# A nanobody against a NifB/NifX-related protein

The target is a bacterial protein related to the nitrogenase molybdenum-iron cofactor biosynthesis proteins NifB and NifX.

Target sequence: MKIAIPLVHGKLSQHFGHCEEFVLLEIGADNKSIAGKSLHQPPAHEPGVLPRWLGELGADVIIAGGMGRRAQDLFTDNGIKVVVGAAAEAPEKLVTDYLQNTLVVGENYCDH

Starting nanobody, numbered sequentially along the chain: QVQLVETGGGLVQPGGSLRLSCTASGFTFSIYKETWYRQAPGKQRELVAVIWMLGGDTNYTDSVRGRFTISRDNTKNMVYLQMNSLKPEDTAVYYCNVNRSDSWGQGTQVTVSS

In silico complex, binder last:
Amino acid sequence: MKIAIPLVHGKLSQHFGHCEEFVLLEIGADNKSIAGKSLHQPPAHEPGVLPRWLGELGADVIIAGGMGRRAQDLFTDNGIKVVVGAAAEAPEKLVTDYLQNTLVVGENYCDH
Amino acid sequence: QVQLVETGGGLVQPGGSLRLSCTASGFTFSIYKETWYRQAPGKQRELVAVIWMLGGDTNYTDSVRGRFTISRDNTKNMVYLQMNSLKPEDTAVYYCNVNRSDSWGQGTQVTVSS
Repeated sequence: MKIAIPLVHGKLSQHFGHCEEFVLLEIGADNKSIAGKSLHQPPAHEPGVLPRWLGELGADVIIAGGMGRRAQDLFTDNGIKVVVGAAAEAPEKLVTDYLQNTLVVGENYCDH
Repeated sequence: QVQLVETGGGLVQPGGSLRLSCTASGFTFSIYKETWYRQAPGKQRELVAVIWMLGGDTNYTDSVRGRFTISRDNTKNMVYLQMNSLKPEDTAVYYCNVNRSDSWGQGTQVTVSS
């Protein structure tokens, strides 16, 4: 399992369009521990480009602050689970909390 | 040595139903997601439905939402796809996968003919 997090200054970027890089955290075969970490520069931010690019990198989950419904659907179409409402924390903390099912998420973006 | 076996495909009229099954074996990793894909002739393989072990969340591509249901038998490492209100555009070979495994089964053909 690989978990993608958009970063600014080493913490989760609350605005998807203000992301400077993505971190991918590789999870061990037990689905409980961080086994690896890699940093990636995103391509041009166009509709469908980021979800496809992260899917090609093997991302299974994205943890983000906010994300619109259409972007969430595009991630889902690429086999990427979307977690929205996460705080601007260090990626290792966010991933550890996610794997323990203890990640606290704030306001869920809802466009209805 | 992951082995995937898809069953339950067949020929059905529009509006009909089918239930696909997938048996997974020969893996040494923990399963965190299971996915159904489909591929129609001359088209790219597309995601149809996914089920996540953590929280039991499911998701679907828009074209099948409300018509298809993915489910899992945790005791048998089996995953199902219930397909209702079938349409000719659902005609494809259906494949299952565990995690992002590089192993694929033979698939099961679904044909919806008016």

All structures and binding effects described here are computed, with nothing measured.

## CDR1 and CDR3

Round 1 makes I31L in the nanobody's CDR1, and the modelled interface deteriorates sharply. I31 only grazes the target's N31, yet with leucine no reliable pose emerges. So slight a contact does not explain the loss.

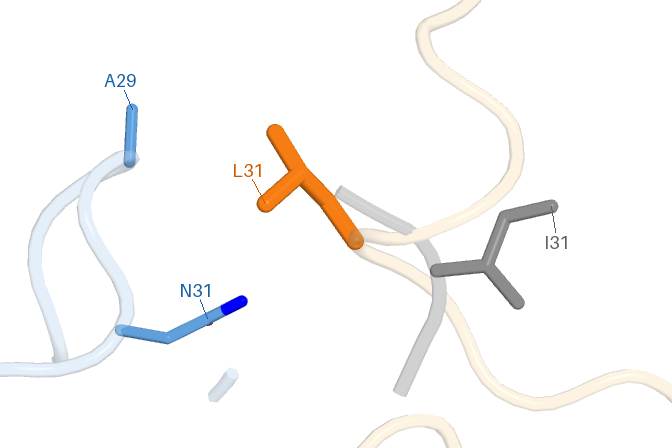
I31L beside target A29 and N31, with the old side chain gray, the new one orange and target residues blue. The close-ups each come from a single predicted structure, whose polar contacts are dashed; only those that persist from model to model count as bonds in the text.

Round 2 tries R100D in CDR3, which scores far below the incumbent, still the starting design. R100 forms a salt bridge with target D60, lies against G58 and hydrogen-bonds to the backbone of G58 and A59. The variant has no dependable pose, plausibly because a short acid cannot replace those bonds and would repel D60.

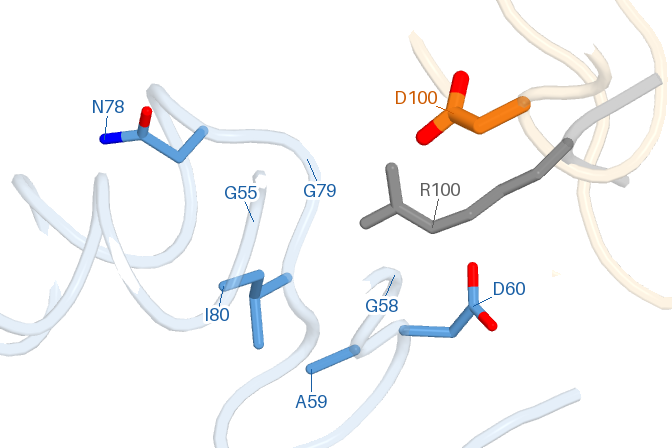
R100D with target G58, A59 and D60.

## CDR2 and the surface around target D60 and K81

Round 3 combines I31T with W52E, and the modelled interface deteriorates badly. I31 has little contact to lose, but W52 in CDR2 covers target D60, V61 and K81. The complex can no longer be placed with confidence. Trading a broad ring for an acid near D60 is a likely cause, though the two mutations cannot be separated.

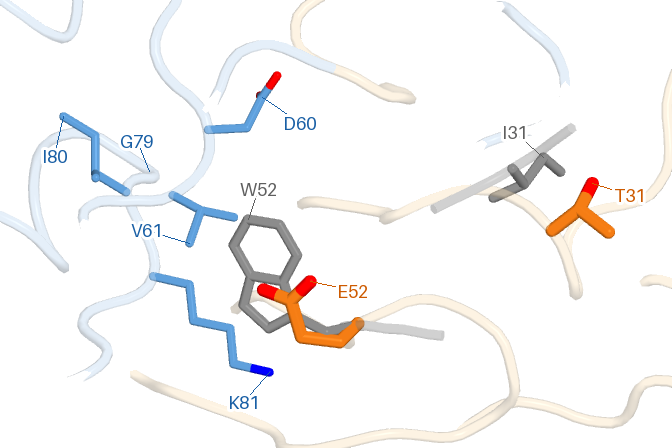
W52E and I31T, laid onto the earlier design's pose, near target D60, V61 and K81.

In round 4, W52N alone scores far below the incumbent. Again the pose is uncertain. Asparagine is neutral, so charge need not be the problem: losing the indole's large, flat surface appears to be enough.

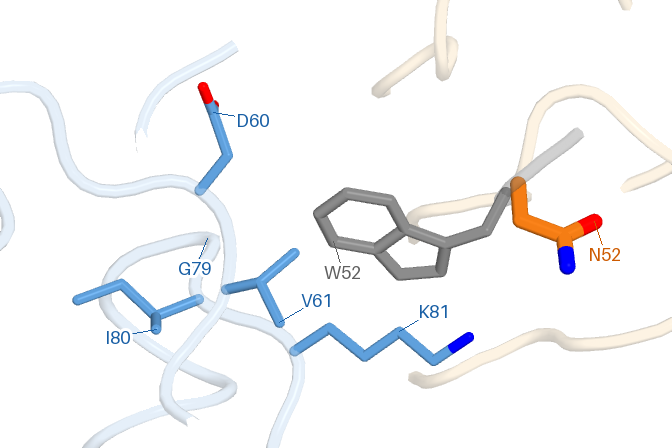
W52N, laid onto the earlier design's pose, near target D60, V61 and K81.

With D57E in round 5, the modelled interface deteriorates. Both acids rest against target K81 and form a salt bridge with it, so the contacts leave the difference unexplained. The longer, more flexible glutamate may simply cost more to hold in place.

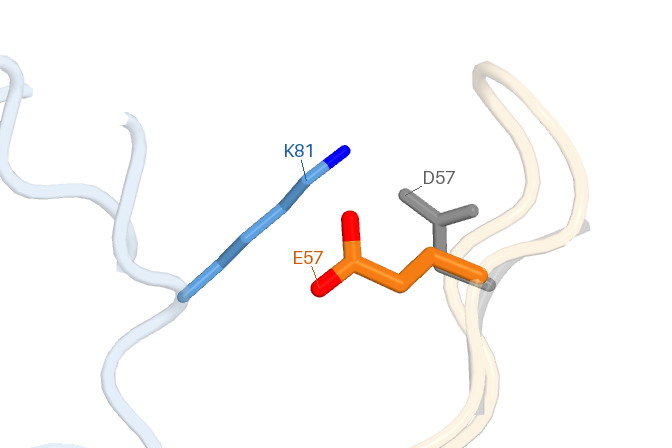
D57E beside target K81.

Round 6 introduces K33H in CDR1 and scores far below the incumbent. K33 makes a salt bridge to target D60 and a hydrogen bond to the backbone of G79, whereas the histidine variant finds no convincing pose. A shorter, mostly neutral ring is probably unable to stand in for the lysine's amine.

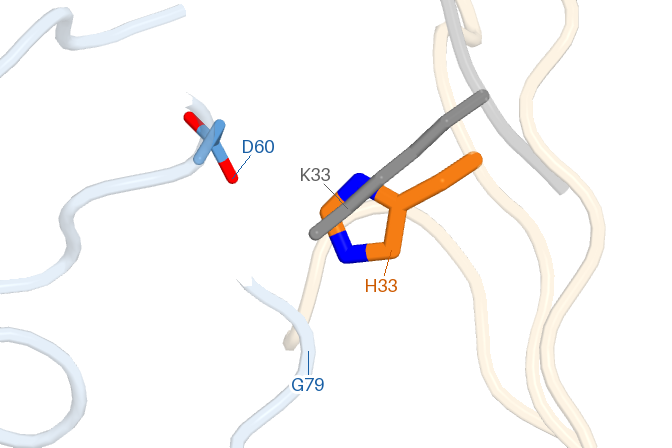
K33H with target D60 and G79.

Round 7 pairs F29S with Y32H, and the modelled interface improves. Neither residue at nanobody position 29 touches the target consistently. H32 keeps the tyrosine's packing against target M1 and D60 but gives up its contact with N31 and its hydrogen bond to D60. W52 shifts from target V61 to I80, and R100 loses packing against D60 while keeping the salt bridge. The gain may reflect a better-seated loop, but neither mutation can take the credit alone. Both are carried forward.

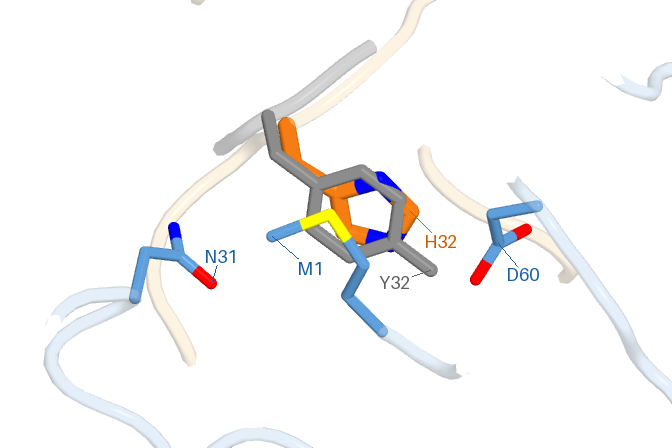
Y32H with target M1, N31 and D60.

## Around the rim, from target A29 to T76 and Y98

S30G and R100M, together in round 8, score far below the new incumbent. The glycine loses S30's hydrogen bond to the backbone of target A29. Methionine lies against target N78 and G79, but cannot reproduce arginine's salt bridge to D60 or its backbone hydrogen bonds to A59, N78 and G79. H32 also slips off target D60, and L54 off Y98. Nonpolar bulk seems a poor substitute for the guanidinium, although S30G may contribute.

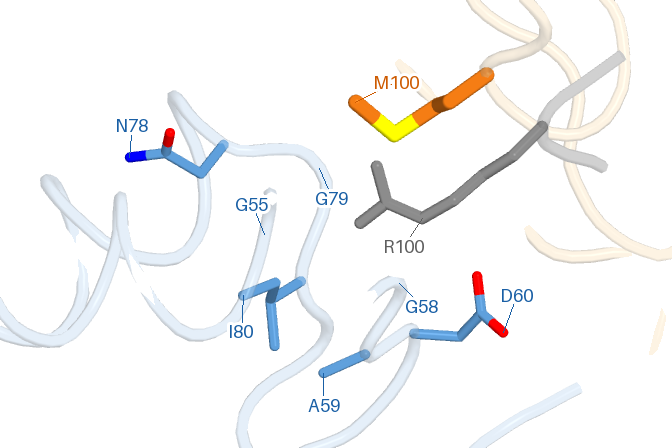
R100M among target G58, A59, D60, N78 and G79.

Round 9 tries S30G with N59Y, and the modelled interface deteriorates steeply. This time G30 hydrogen-bonds through its backbone to target A29 and N31. In CDR2, N59's hydrogen bond to target T76 gives way to a tyrosine that leans on T76 and D77 and bonds to D77. The framework's T61 loses its own bond to D77, hinting that the ring displaces this edge. New contacts do not guarantee a better fit, though the blame here cannot be apportioned.

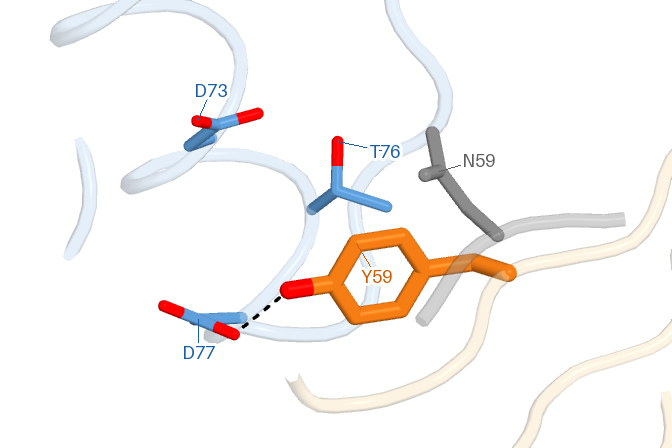
N59Y beside target D73, T76 and D77.

In round 10, L54R with R100S scores far below the incumbent. L54 in CDR2 normally sits against target Y98, and R100 ties down D60 and the nearby backbone. With a charge at the first site and a short serine at the second, no trustworthy pose remains. Either could be responsible, but the result matches the earlier R100 replacements.

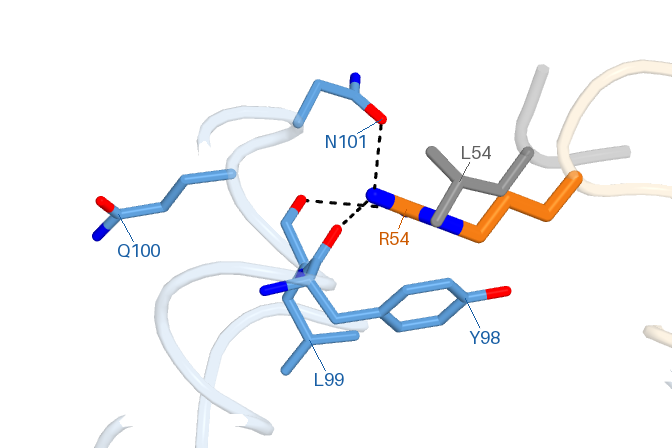
L54R near target Y98, L99 and N101.

Round 11 makes N59G, and the modelled interface improves. The asparagine's hydrogen bond and packing with target T76 disappear, leaving only a glancing contact. Lost contacts cannot by themselves explain a gain. Perhaps the nanobody settles more easily with no side chain against this helix, which would also fit the tyrosine result. G59 joins the incumbent.

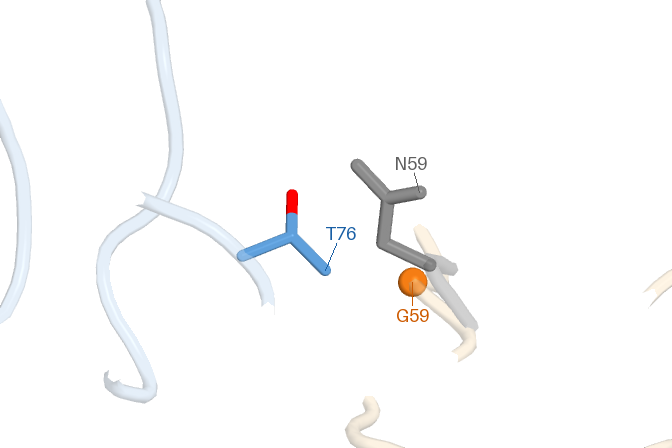
N59G beside target T76.

## The centre of the interface and its flanking loops

Round 12 combines K33R with the reversal G59N and scores far below the incumbent. N59 recovers its contacts with target T76. R33 touches target D60 and G79 but makes neither the lysine's salt bridge nor its hydrogen bond. H32 gains a bond to D60, while L54 loses a backbone bond to target K81. Undoing the previous gain probably costs something, and positive charge alone does not seem to secure the lysine's geometry.

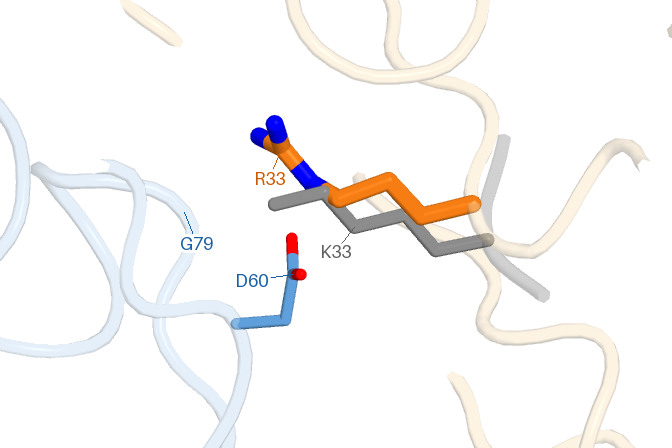
K33R with target D60 and G79.

The modelled interface deteriorates heavily with W52Q in round 13. The tryptophan lies across target I80 and K81, whereas glutamine contacts only G79. The effects spread: S30 loses its bond to target A29, L54 its bond to K81, and framework L47 its contact with D77, an acid that the nanobody's D62 now approaches. As with the other W52 replacements, the ring appears necessary to seat the whole nanobody.

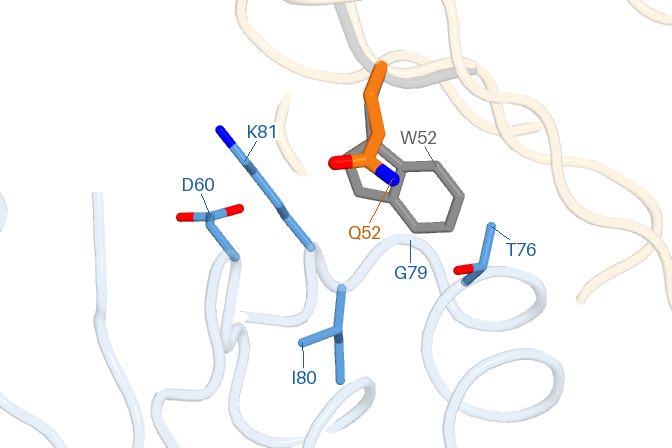
W52Q, with the old binder laid onto the new pose, near target G79, I80 and K81.

Round 14 brings D57I and R100L, which together score far below the incumbent. These aliphatic residues can form neither D57's salt bridge to target K81 nor R100's to D60, and the pose becomes unreliable. Charge pairing probably matters, although the share of each site is unknown.

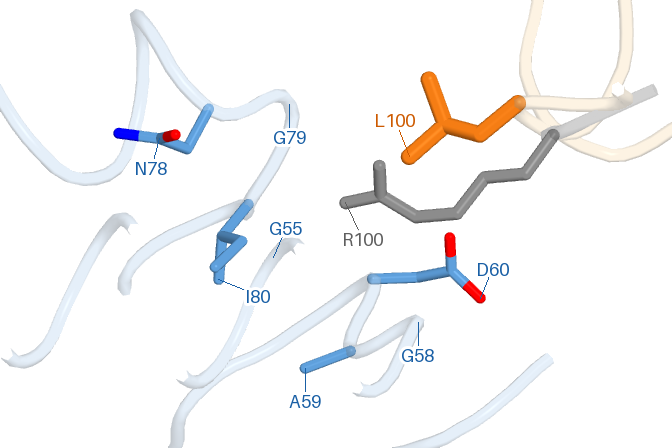
R100L, in the variant laid onto the earlier design's pose, near target G58, A59 and D60.

With I31L and K33A in round 15, the modelled interface deteriorates. L31 brushes target N31 just as isoleucine does, and a pose survives, so leucine's effect in round 1 may depend on its surroundings. Alanine abandons K33's bonds to target D60 and G79. H32 picks up a hydrogen bond to D60, apparently too little to compensate, and R100 loses its packing against G58.

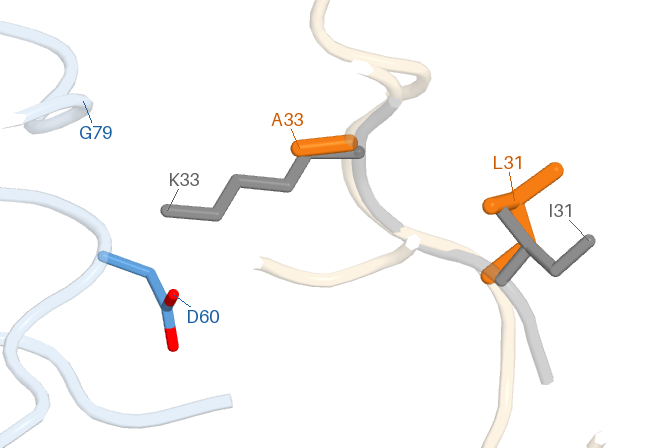
K33A and I31L, with target D60 and G79.

Round 16 tests S30T, which scores about level with the incumbent and is not kept. The serine's hydrogen bond to the backbone of target A29 is replaced by light contact with A29, D30 and N31. That bond seems to contribute little.

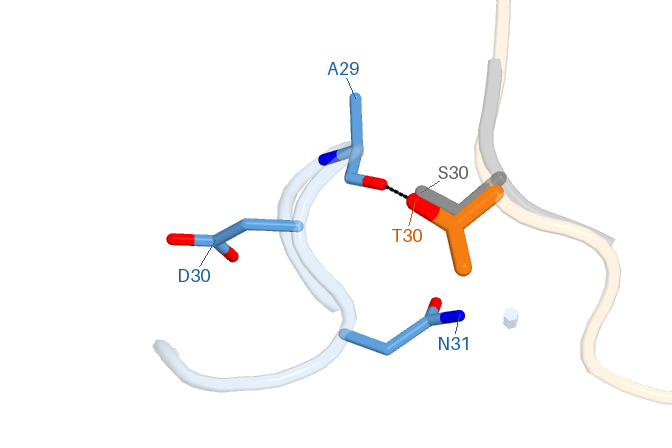
S30T beside target A29, D30 and N31.

K33S, alone in round 17, scores below the incumbent. Serine falls short of target D60 and G79, and R100 shifts its packing from G58 to G79. The pattern suggests that small residues at position 33 merely forfeit the lysine's bonds, while the bulkier histidine and arginine, whose designs fare worse, may also disturb the fit.

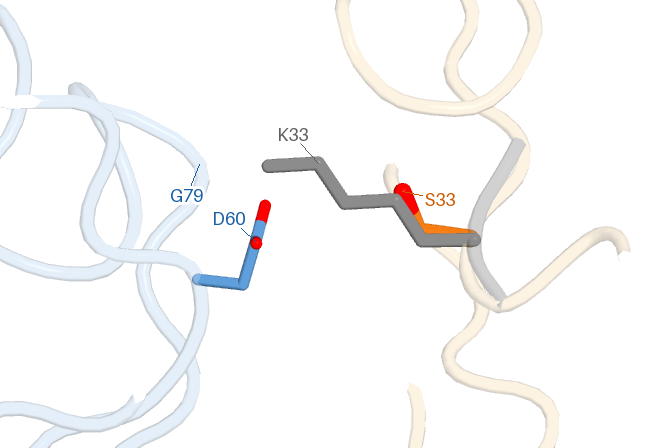
K33S with target D60 and G79.

Round 18 places G55F in CDR2, and the modelled interface improves. The glycine has no lasting contact, whereas phenylalanine rests against target Y98 and N101, next to where L54 already meets Y98. W52 adds contact with target G79. S30's bond to A29 and L54's bond to K81 are lost, but covering more of the tyrosine with a nonpolar ring plausibly outweighs them. F55 is kept.

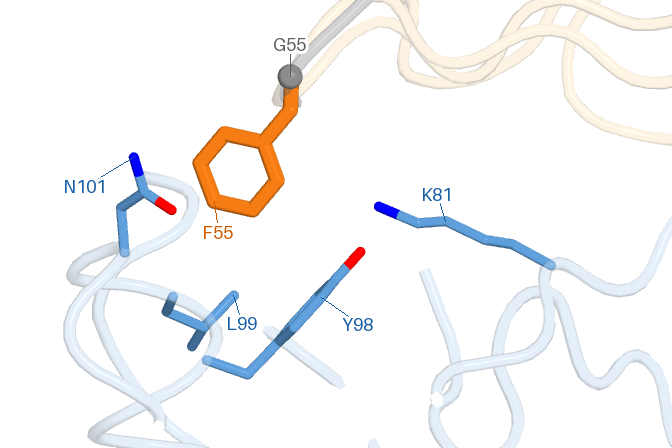
G55F near target K81, Y98 and N101.

## The whole interface

The best design carries F29S, Y32H, G55F and N59G. It scores far above the starting nanobody, and its interface is predicted with confidence.

Final sequence: QVQLVETGGGLVQPGGSLRLSCTASGFTSSIHKETWYRQAPGKQRELVAVIWMLFGDTGYTDSVRGRFTISRDNTKNMVYLQMNSLKPEDTAVYYCNVNRSDSWGQGTQVTVSS

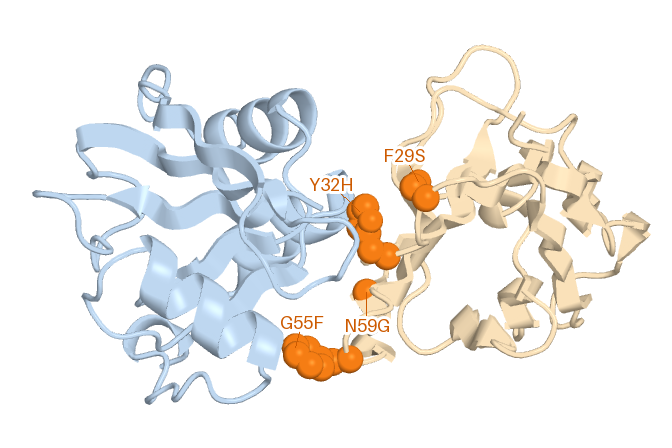
The final complex, with the target pale blue, the binder pale orange and side chains that differ from the start as orange spheres.

The predictions favor a nanobody built around target D60, with lysine at 33 and arginine at 100 each pairing with that acid and hydrogen-bonding to nearby target backbone. Between D60 and K81 they favor the broad ring of W52, spread over target G79, I80 and K81, with aspartate rather than glutamate at 57 to meet K81. Target Y98 suits nonpolar partners, here L54 and F55.

At the edges, the favored design has histidine at 32 against target M1 and D60, adopted together with serine at 29, and glycine at 59 facing T76. Its framework meets the same target helix through L47 and T61 at D77 and an R65 salt bridge to D73, though the nanobody's D62 remains close to that like charge. Position 30 accepts serine or threonine.

The predictions argue against smaller polar residues at 52, any of the tested replacements for K33 or R100, and probably bulk at 59. They also caution against judging a mutation by its hydrogen bonds alone, since each of the improvements gives one up.